# Designing a minibinder for RsfS, one mutation at a time

The surface this binder covers is a shallow aromatic patch with an acidic rim. On the target, ribosomal silencing factor RsfS from Spirochaetota, W36, F40, W81, H92, Y102 and W108 cluster together, with L83, L104 and L107 filling in between them. D79 and D85 supply negative charge nearby, and the loop residues Q33, A34, F70, N71 and H73 frame the site. RsfS is known for binding the large ribosomal subunit and keeping it from joining the small one.

Target sequence: MSDAGTKQLVAEIARFITDHKGKDPVVIDVSEQAGWTDFFVVATVMSLGHLKGITRELWSFLKERNVEVFNRHKGVAGDGWELIDCGSIIIHLMSEELRDFYALEKLWHKGEKVDFLKVALEDKEPLV

The binder is a 64-residue minibinder with three helices, two of which face the target.

Starting design: QEQKEAYIAWLYGLVERLFDSAKSEESRKRTKEKVPKMFKEARRRFNSEEVEEAIEKIRKKYFQ

Backbone model:
């Protein structure tokens, strides 16, 4: 079962990607299927420059939230697929071509898609 | 069939990227602990010789 705090974080990541023009982000809860992580985030980038820009901004966003990234590295992959391993969240930023080829939504169709625009974010409206 | 082929390609690409970015001893150790769990899921999903071949290639390249 995925942690509620992690579900909020993955929703924030997906919204951040949307805000930075990542195309068609999808969040899949794979916690009952994968055995090695809880969420995939998949989004389309339109160019290598776009991939570089989103990745740089995402690093800053994750750092501000004290999120550990387990595969720290410099630069982005030149083939148009950047993988960011946050442990319980795996982020796939892919060119349209690679996203169509891997079709992760189909591979993981048994996972629950998260409506990340509706997920409540605790740090935006702190109570008590 | 097409799903199995895409899955195997995705698994190989995923592992490759995790190891290529694992520059520190700690990150490399973490990757070596995570990847066998990925193999377990791959075997559950597709009990096939193609999956075993992909796993063996990964073991030879990264777990020597």
């Amino acid at each position: 079962m995925s942690d509620a705090g992690t579900k909020q974080l993955v929703a924030e990541i997906a919204r951040f990607i949307t805000d930075h023009k990542g195309k068609d982000p999808v969040v899949i809860d794979v916690s009952e299927q994968a055995g090695w992580t809880d969420f995939f985030v998949v989004a389309t980038v339109m160019s290598l420059g776009h991939l570089k820009g989103i990745t740089r901004e995402l690093w800053s966003f994750l750092k501000e939230r004290n999120v550990e990234v387990f595969n720290r590295h410099k630069g982005v992959a030149g083939d148009g697929w950047e993988l960011i391993d946050c442990g319980s969240i795996i982020i796939h930023l892919m060119s349209e071509e690679l996203r169509d080829f891997y079709a992760l939504e189909k591979l993981w169709h048994k996972g629950e898609k998260v409506d990340f625009l509706k997920v409540a974010l605790e740090d935006k409206e702190p109570l008590v | 069939q097409e799903q199995k082929e895409a899955y195997i390609a995705w698994l190989y690409g995923l592992v490759e990227r995790l190891f290529d970015s694992a520059k520190s001893e700690e990150s490399r150790k973490r990757t070596k602990e995570k990847v066998p769990k990925m193999f377990k899921e791959a075997r559950r999903r597709f009990n096939s010789e193609e999956v075993e071949e992909a796993i063996e290639k990964i073991r030879k390249k990264y777990f020597q």

In helix 1, the binder's W10 sits in the middle of the aromatic patch. L14 and L18 follow it along the helix toward L83, and R17 pairs with D79. In helix 2, K34 forms a salt bridge with D85, M38 lies against W36, and R45 reaches L107 and W108. Every structure and every binding effect described here is computed, and none has been measured in a laboratory.

## L14I and R45H

This mutant changes L14 in helix 1 to isoleucine and R45 in helix 2 to histidine. It is expected to reduce affinity, so the starting design remains the best so far. The modelled contacts don't say why: I14 still touches W36 and L83, and H45 still hydrogen-bonds to the backbone of L107 and rests on W108. Histidine is shorter than arginine and carries less positive charge, which may matter, but the two mutations can't be separated here.

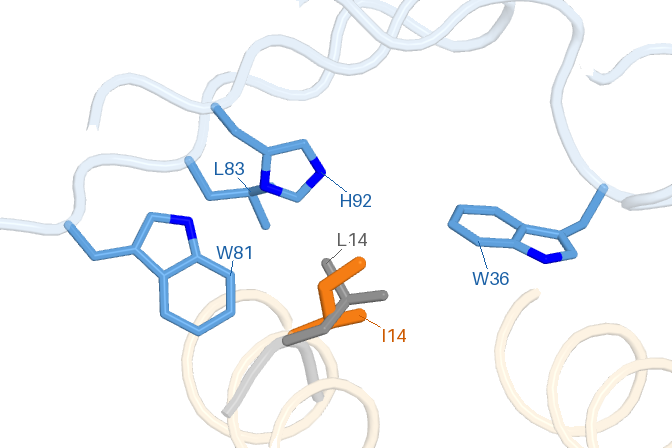
L14I beside the target's W36, W81, L83 and H92, with the old side chain in gray, the new one in orange and the target in blue. Only one of the repeated predictions is pictured each time, with dashes for its possible hydrogen bonds; some don't hold up in repeat predictions, and the text doesn't count them.

## R30Y

R30 sits near the start of helix 2, over the target's F70, and here it becomes tyrosine. The mutation is expected to leave affinity about the same, and the best design so far is kept. Y30 holds on to F70 and adds a hydrogen bond to D85, while K34 gains one to the backbone of G87. A plausible reading is that the new aromatic and polar contacts roughly make up for the lost positive charge.

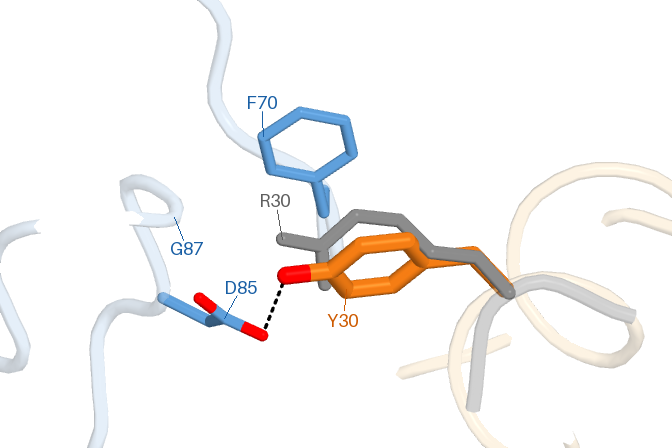
R30Y beside the target's F70, D85 and G87.

## A6V, S27F, K34W and M38G

Four mutations come together: A6V in helix 1, and S27F, K34W and M38G in helix 2. The mutant is expected to reduce affinity severely, and the best design so far stays in place. Its predicted pose is too uncertain to read contacts from. What can be said is what the old residues did: K34 paired with D85 and lay along W36, which M38 also covered. Tryptophan can't replace lysine's charge and glycine has no side chain to offer, so losses at these two positions may contribute.

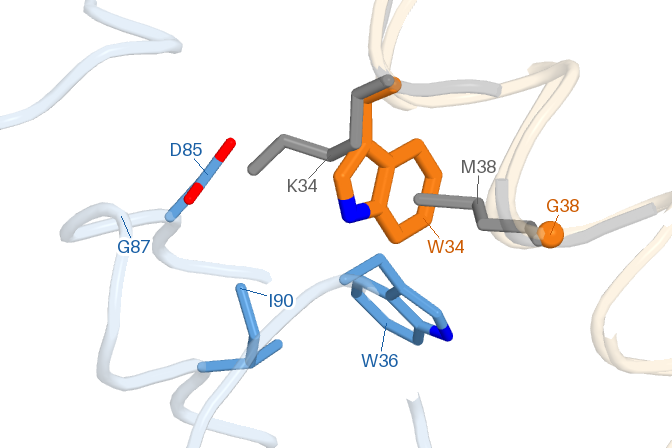
K34W and M38G laid onto the earlier design's pose, near the target's W36, D85, G87 and I90.

## R30K and R45L

Both mutations are in helix 2, where R30 lies over F70 and R45 reaches L107 and W108. Together they are predicted to weaken binding, so the best design so far doesn't change. K30 keeps the contact with F70. L45 loses everything R45 had, both the hydrogen bond to the backbone of L107 and the contact with W108, and S21 drops its contact with H73. Leucine can't form that side-chain hydrogen bond, which probably accounts for part of the drop.

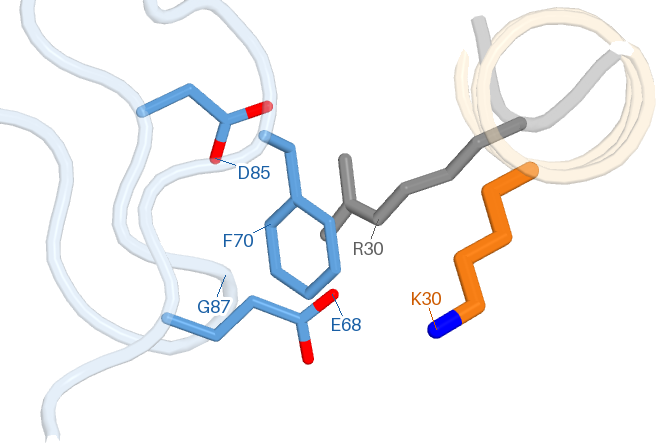
R30K beside the target's E68, F70, D85 and G87.

## Y7F, G13A, R17K and S21A

All four mutations fall in helix 1. The combination is expected to reduce affinity, and the best design so far holds its place. K17 keeps the salt bridge with D79 and the hydrogen bond to the backbone of W81 but loses L83. A13 gains W81 and Y102, and A21 still meets N71 and H73. F7, without tyrosine's hydroxyl, has only a weak hold on L107 and W108, and A9 loses F101. These shifts are mixed, and nothing shows which mutation matters most.

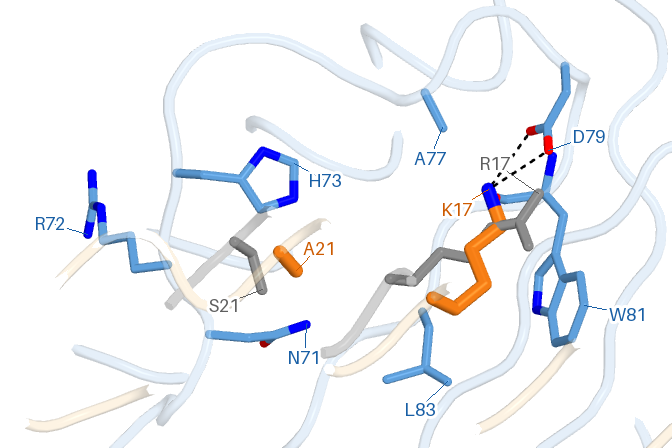
R17K and S21A beside the target's N71, R72, H73, A77, D79, W81 and L83.

## R17K

R17K now stands alone, swapping one positively charged side chain for another opposite D79. The mutant is expected to enhance affinity and becomes the best design so far. K17 itself keeps every contact R17 had: the salt bridge with D79, the hydrogen bond to the backbone of W81, and the touch on W81 and L83. The differences lie elsewhere. E41 and R44 gain hydrogen bonds to W36 and to the backbone of A34, while W10 gives up W36 for L107. The local contacts therefore don't explain the gain.

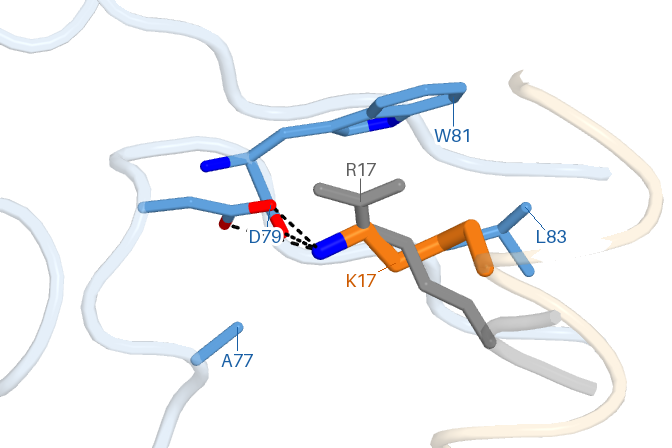
R17K beside the target's A77, D79, W81 and L83.

## A6I and R30Y

A6I enlarges a small residue at the start of helix 1, and R30Y returns, this time on the design that carries K17. Together they are predicted to strengthen binding, and the pair is carried forward. I6 now lies against Y102 and L107, where A6 made only slight contact. Y30 trades a salt bridge with E68 for a hydrogen bond to D85 and keeps F70. The larger hydrophobic side chain at position 6 probably suits this greasy edge of the patch, though the two mutations aren't tested apart on this design.

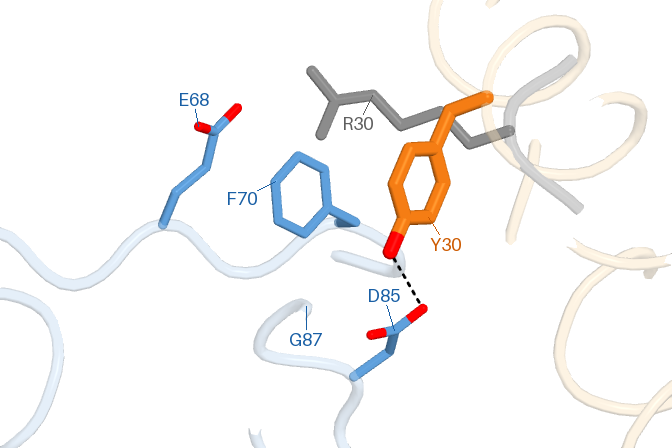
R30Y beside the target's E68, F70, D85 and G87.

## Y7P

Y7, in helix 1 beside L107 and W108, becomes proline. This single mutation is expected to reduce affinity severely, and the best design so far stays. Y7 had little direct contact to lose, but its neighbors suffer: I6 lets go of L107, and W10 loses both W36 and F40. Proline lacks the backbone hydrogen that helices use for hydrogen bonding, so it probably disturbs the helix that positions W10.

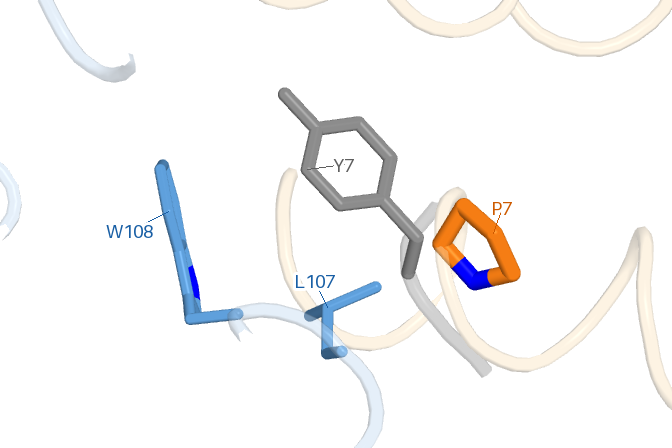
Y7P beside the target's L107 and W108.

## E41F

In helix 2, E41 touches A34 and W108, and the mutation makes it phenylalanine. Affinity is expected to fall, so the best design so far is unchanged. The contacts point the other way: F41 keeps A34 and W108 and adds Q33, K34 gains a hydrogen bond to the backbone of G87, and K37 reaches W36. More contact doesn't guarantee a better prediction, and the modelled interface gives no clear reason for this one.

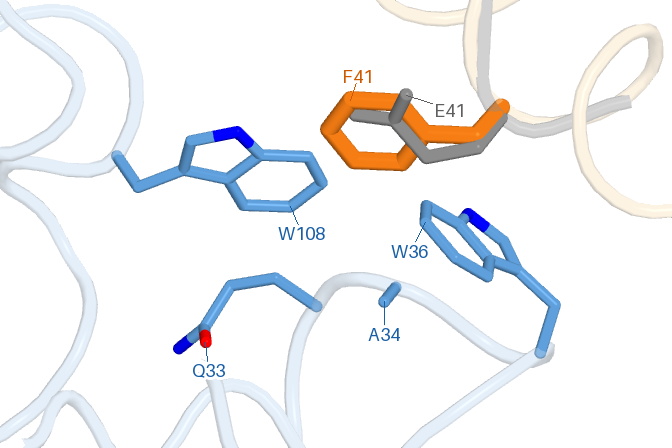
E41F beside the target's Q33, A34, W36 and W108.

## I6P, L14E, L18D and R45K

Three of these mutations replace hydrophobic residues of helix 1, and the fourth trades arginine for lysine in helix 2. The mutant is expected to bind less tightly, leaving the best design so far as it was. P6 loses its firm hold on Y102 and L107, E14 keeps L83 but not W36, and K45 retains both of R45's contacts. D18 now sits close to D85, and two negative charges repel, which is a likely part of the problem. The share of each mutation stays unknown.

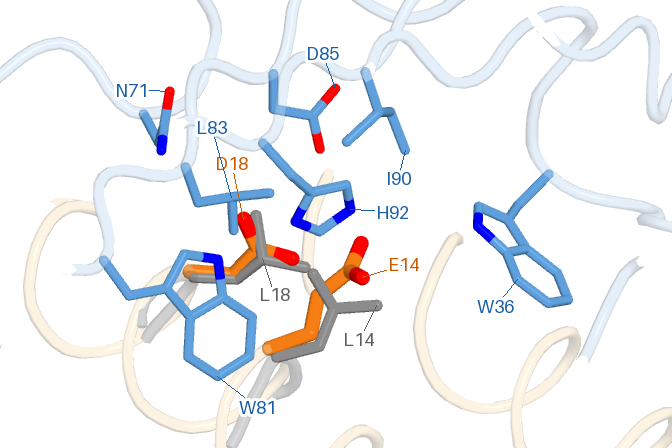
L14E and L18D beside the target's W36, N71, W81, L83, D85, I90 and H92.

## K34L and E41Q

Both mutations remove a charge from helix 2. The predicted effect is a large loss of affinity, and the best design so far stays put. L34 still covers W36 but can't form the salt bridge K34 had with D85. Q41 keeps A34 and loses W108. An unpaired D85 is the likelier cause, since lysine's positive charge is what answers it, but the two mutations arrive together.

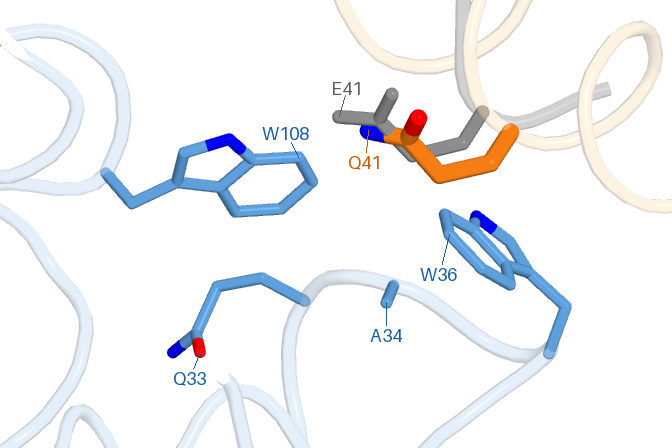
E41Q beside the target's Q33, A34, W36 and W108.

## Y7F, A9S, K34Q and R44Y

Two mutations fall in helix 1, Y7F and A9S, and two in helix 2, K34Q and R44Y. The set is expected to reduce affinity, and the best design so far remains. F7 gains a contact with W108, and S9 behaves much like A9. Q34 hydrogen-bonds to the backbone of W36 but has no charge to pair with D85. Y44 loses the hydrogen bond R44 made to the backbone of Q33, and Y30 lets go of D85. The lost charge at position 34 is a reasonable suspect, not an isolated one.

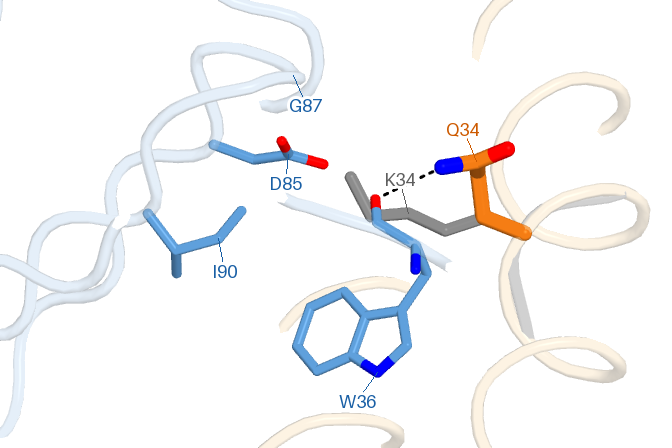
K34Q beside the target's W36, D85, G87 and I90.

## Y7A and Y30V

This mutant trims two tyrosines, Y7 in helix 1 and Y30 in helix 2. It is predicted to bind more weakly, so the best design so far stands. V30 still touches F70 but has no hydroxyl to hydrogen-bond with D85. At the other end, A7 keeps only a faint contact with L107, I6 loses L107, and W10 loses W36 and W108. Both sites lose something, so the drop can't be assigned to either.

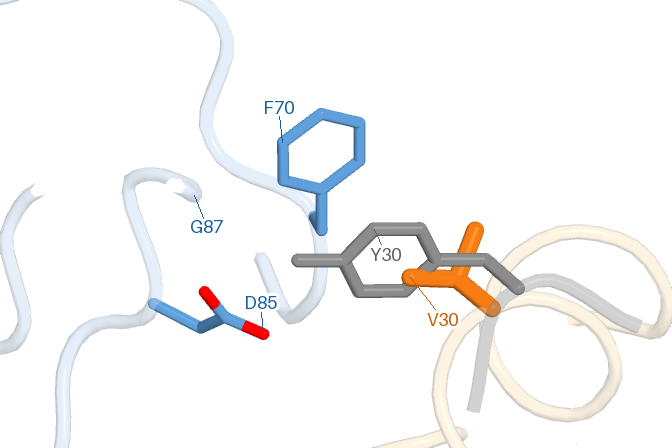
Y30V beside the target's F70, D85 and G87.

## D20N, S21A, P36R and Y62W

These four mutations are spread over all three helices, and only position 21 touches the target. The mutant is expected to enhance affinity and becomes the best design so far. A21 keeps N71 and drops H73, while K37 gains W36. Positions 20, 36 and 62 make no steady contact before or after, so the interface explains little. Proline fits poorly inside a helix, so P36R may steady helix 2, but no single mutation can claim the gain.

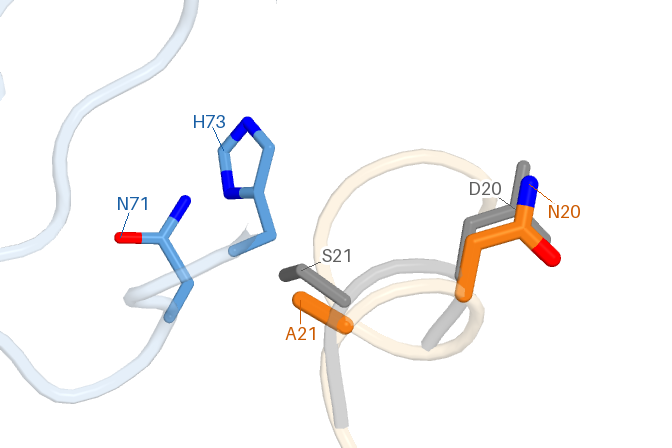
S21A and D20N near the target's N71 and H73.

## K34S and M38V

Both mutations shorten side chains that helix 2 lays against W36. Affinity is expected to drop sharply, and the best design so far is kept. K34 had a salt bridge with D85 and hydrogen bonds to the backbones of W36 and G87; S34 has only a slight touch on W36. V38 still meets W36. Farther away, L18 loses L83 and R45 loses W108. Serine is too short and uncharged to do lysine's work, which probably explains much of the fall, though M38V may add to it.

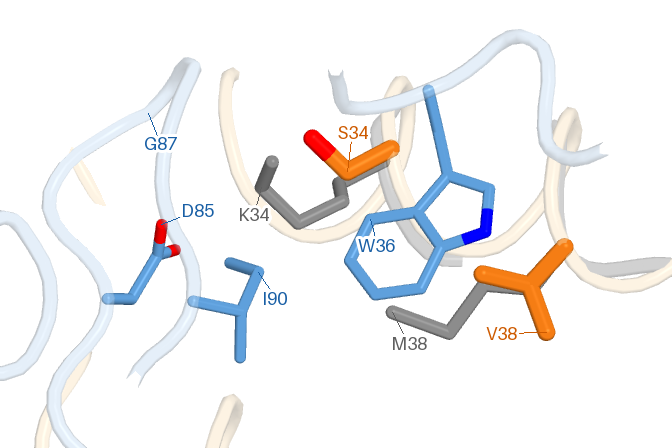
K34S and M38V beside the target's W36, D85, G87 and I90.

## L18M

L18, in helix 1, lies against L83 and D85, and here it becomes methionine. Affinity is expected to stay about the same, and the best design so far is retained. M18 keeps L83 but loses D85, and K34 drops its hydrogen bond to the backbone of W36. Methionine is also hydrophobic and similar in size, which probably explains why so little changes.

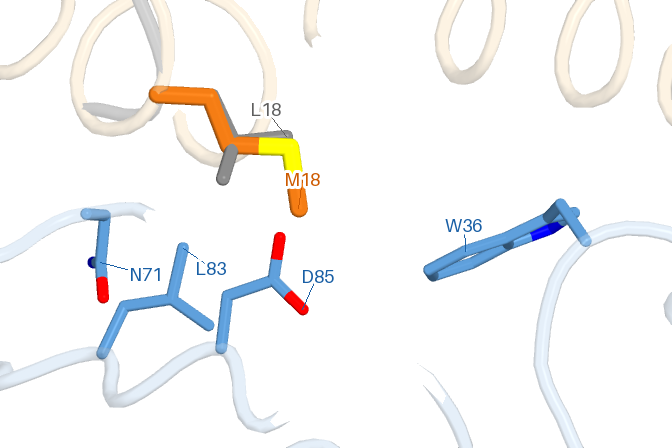
L18M beside the target's W36, N71, L83 and D85.

## R45I

R45 in helix 2 hydrogen-bonds to the backbone of L107 and rests on W108; the mutation makes it isoleucine. This is expected to reduce affinity, and the best design so far stands. I45 can't form the hydrogen bond and only grazes W108, which E41 also stops touching. Losing a long, polar side chain here is the likely reason.

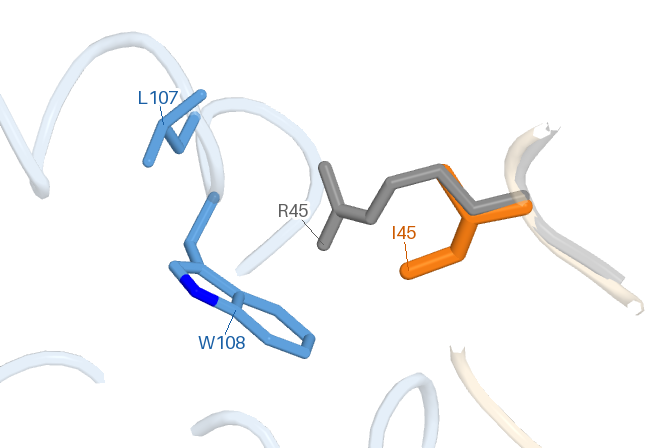
R45I beside the target's L107 and W108.

## The best design overall

The best design is the one that combines A6I, R17K, D20N, S21A, R30Y, P36R and Y62W. It is predicted to bind far more strongly than the starting design, with a confidently modelled interface.

Final design: QEQKEIYIAWLYGLVEKLFNAAKSEESRKYTKEKVRKMFKEARRRFNSEEVEEAIEKIRKKWFQ

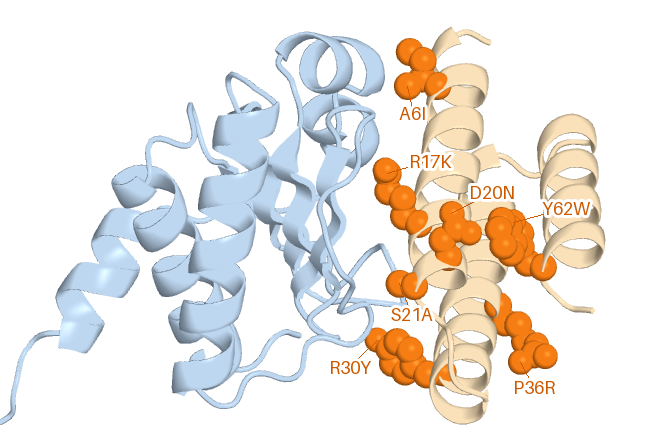
The whole final complex, with the target in pale blue, the binder in pale orange, and the side chains that differ from the start as orange spheres.

## What this target wants from a binder

The predictions favor a hydrophobic ridge on helix 1 with positive charge on either side. W10 fills the aromatic patch throughout and is never mutated, so its importance is inferred from its many contacts. Positions 14 and 18 face L83 and appear to want hydrophobic side chains. Methionine does about as well as leucine at 18, while acids at both positions appear only in a weaker combination. Position 6 seems to suit isoleucine, against F101 and Y102 in the final model.

Position 34 has the most consistent pattern. Tryptophan, leucine, glutamine and serine all replace its lysine in mutants predicted to be weaker, and each gives up the charge that answers D85. Other mutations are always present, so the case is strong but not isolated. At position 17, lysine opposite D79 is favored over arginine by a direct comparison. At position 45, arginine is preferred: isoleucine alone is predicted to hurt, and histidine, leucine and lysine appear only in weaker combinations.

Tyrosine at position 30 is compatible with F70 and D85, and it was neutral on its own in the starting design. Glutamate at 41 is better kept than replaced by phenylalanine, even though phenylalanine touches more of the target.

The predictions advise against proline at position 7, negative charge near D85, and any swap that leaves D85 without its lysine. They also suggest that contact counts alone are a poor guide, since some predicted gains come with almost no visible change at the interface.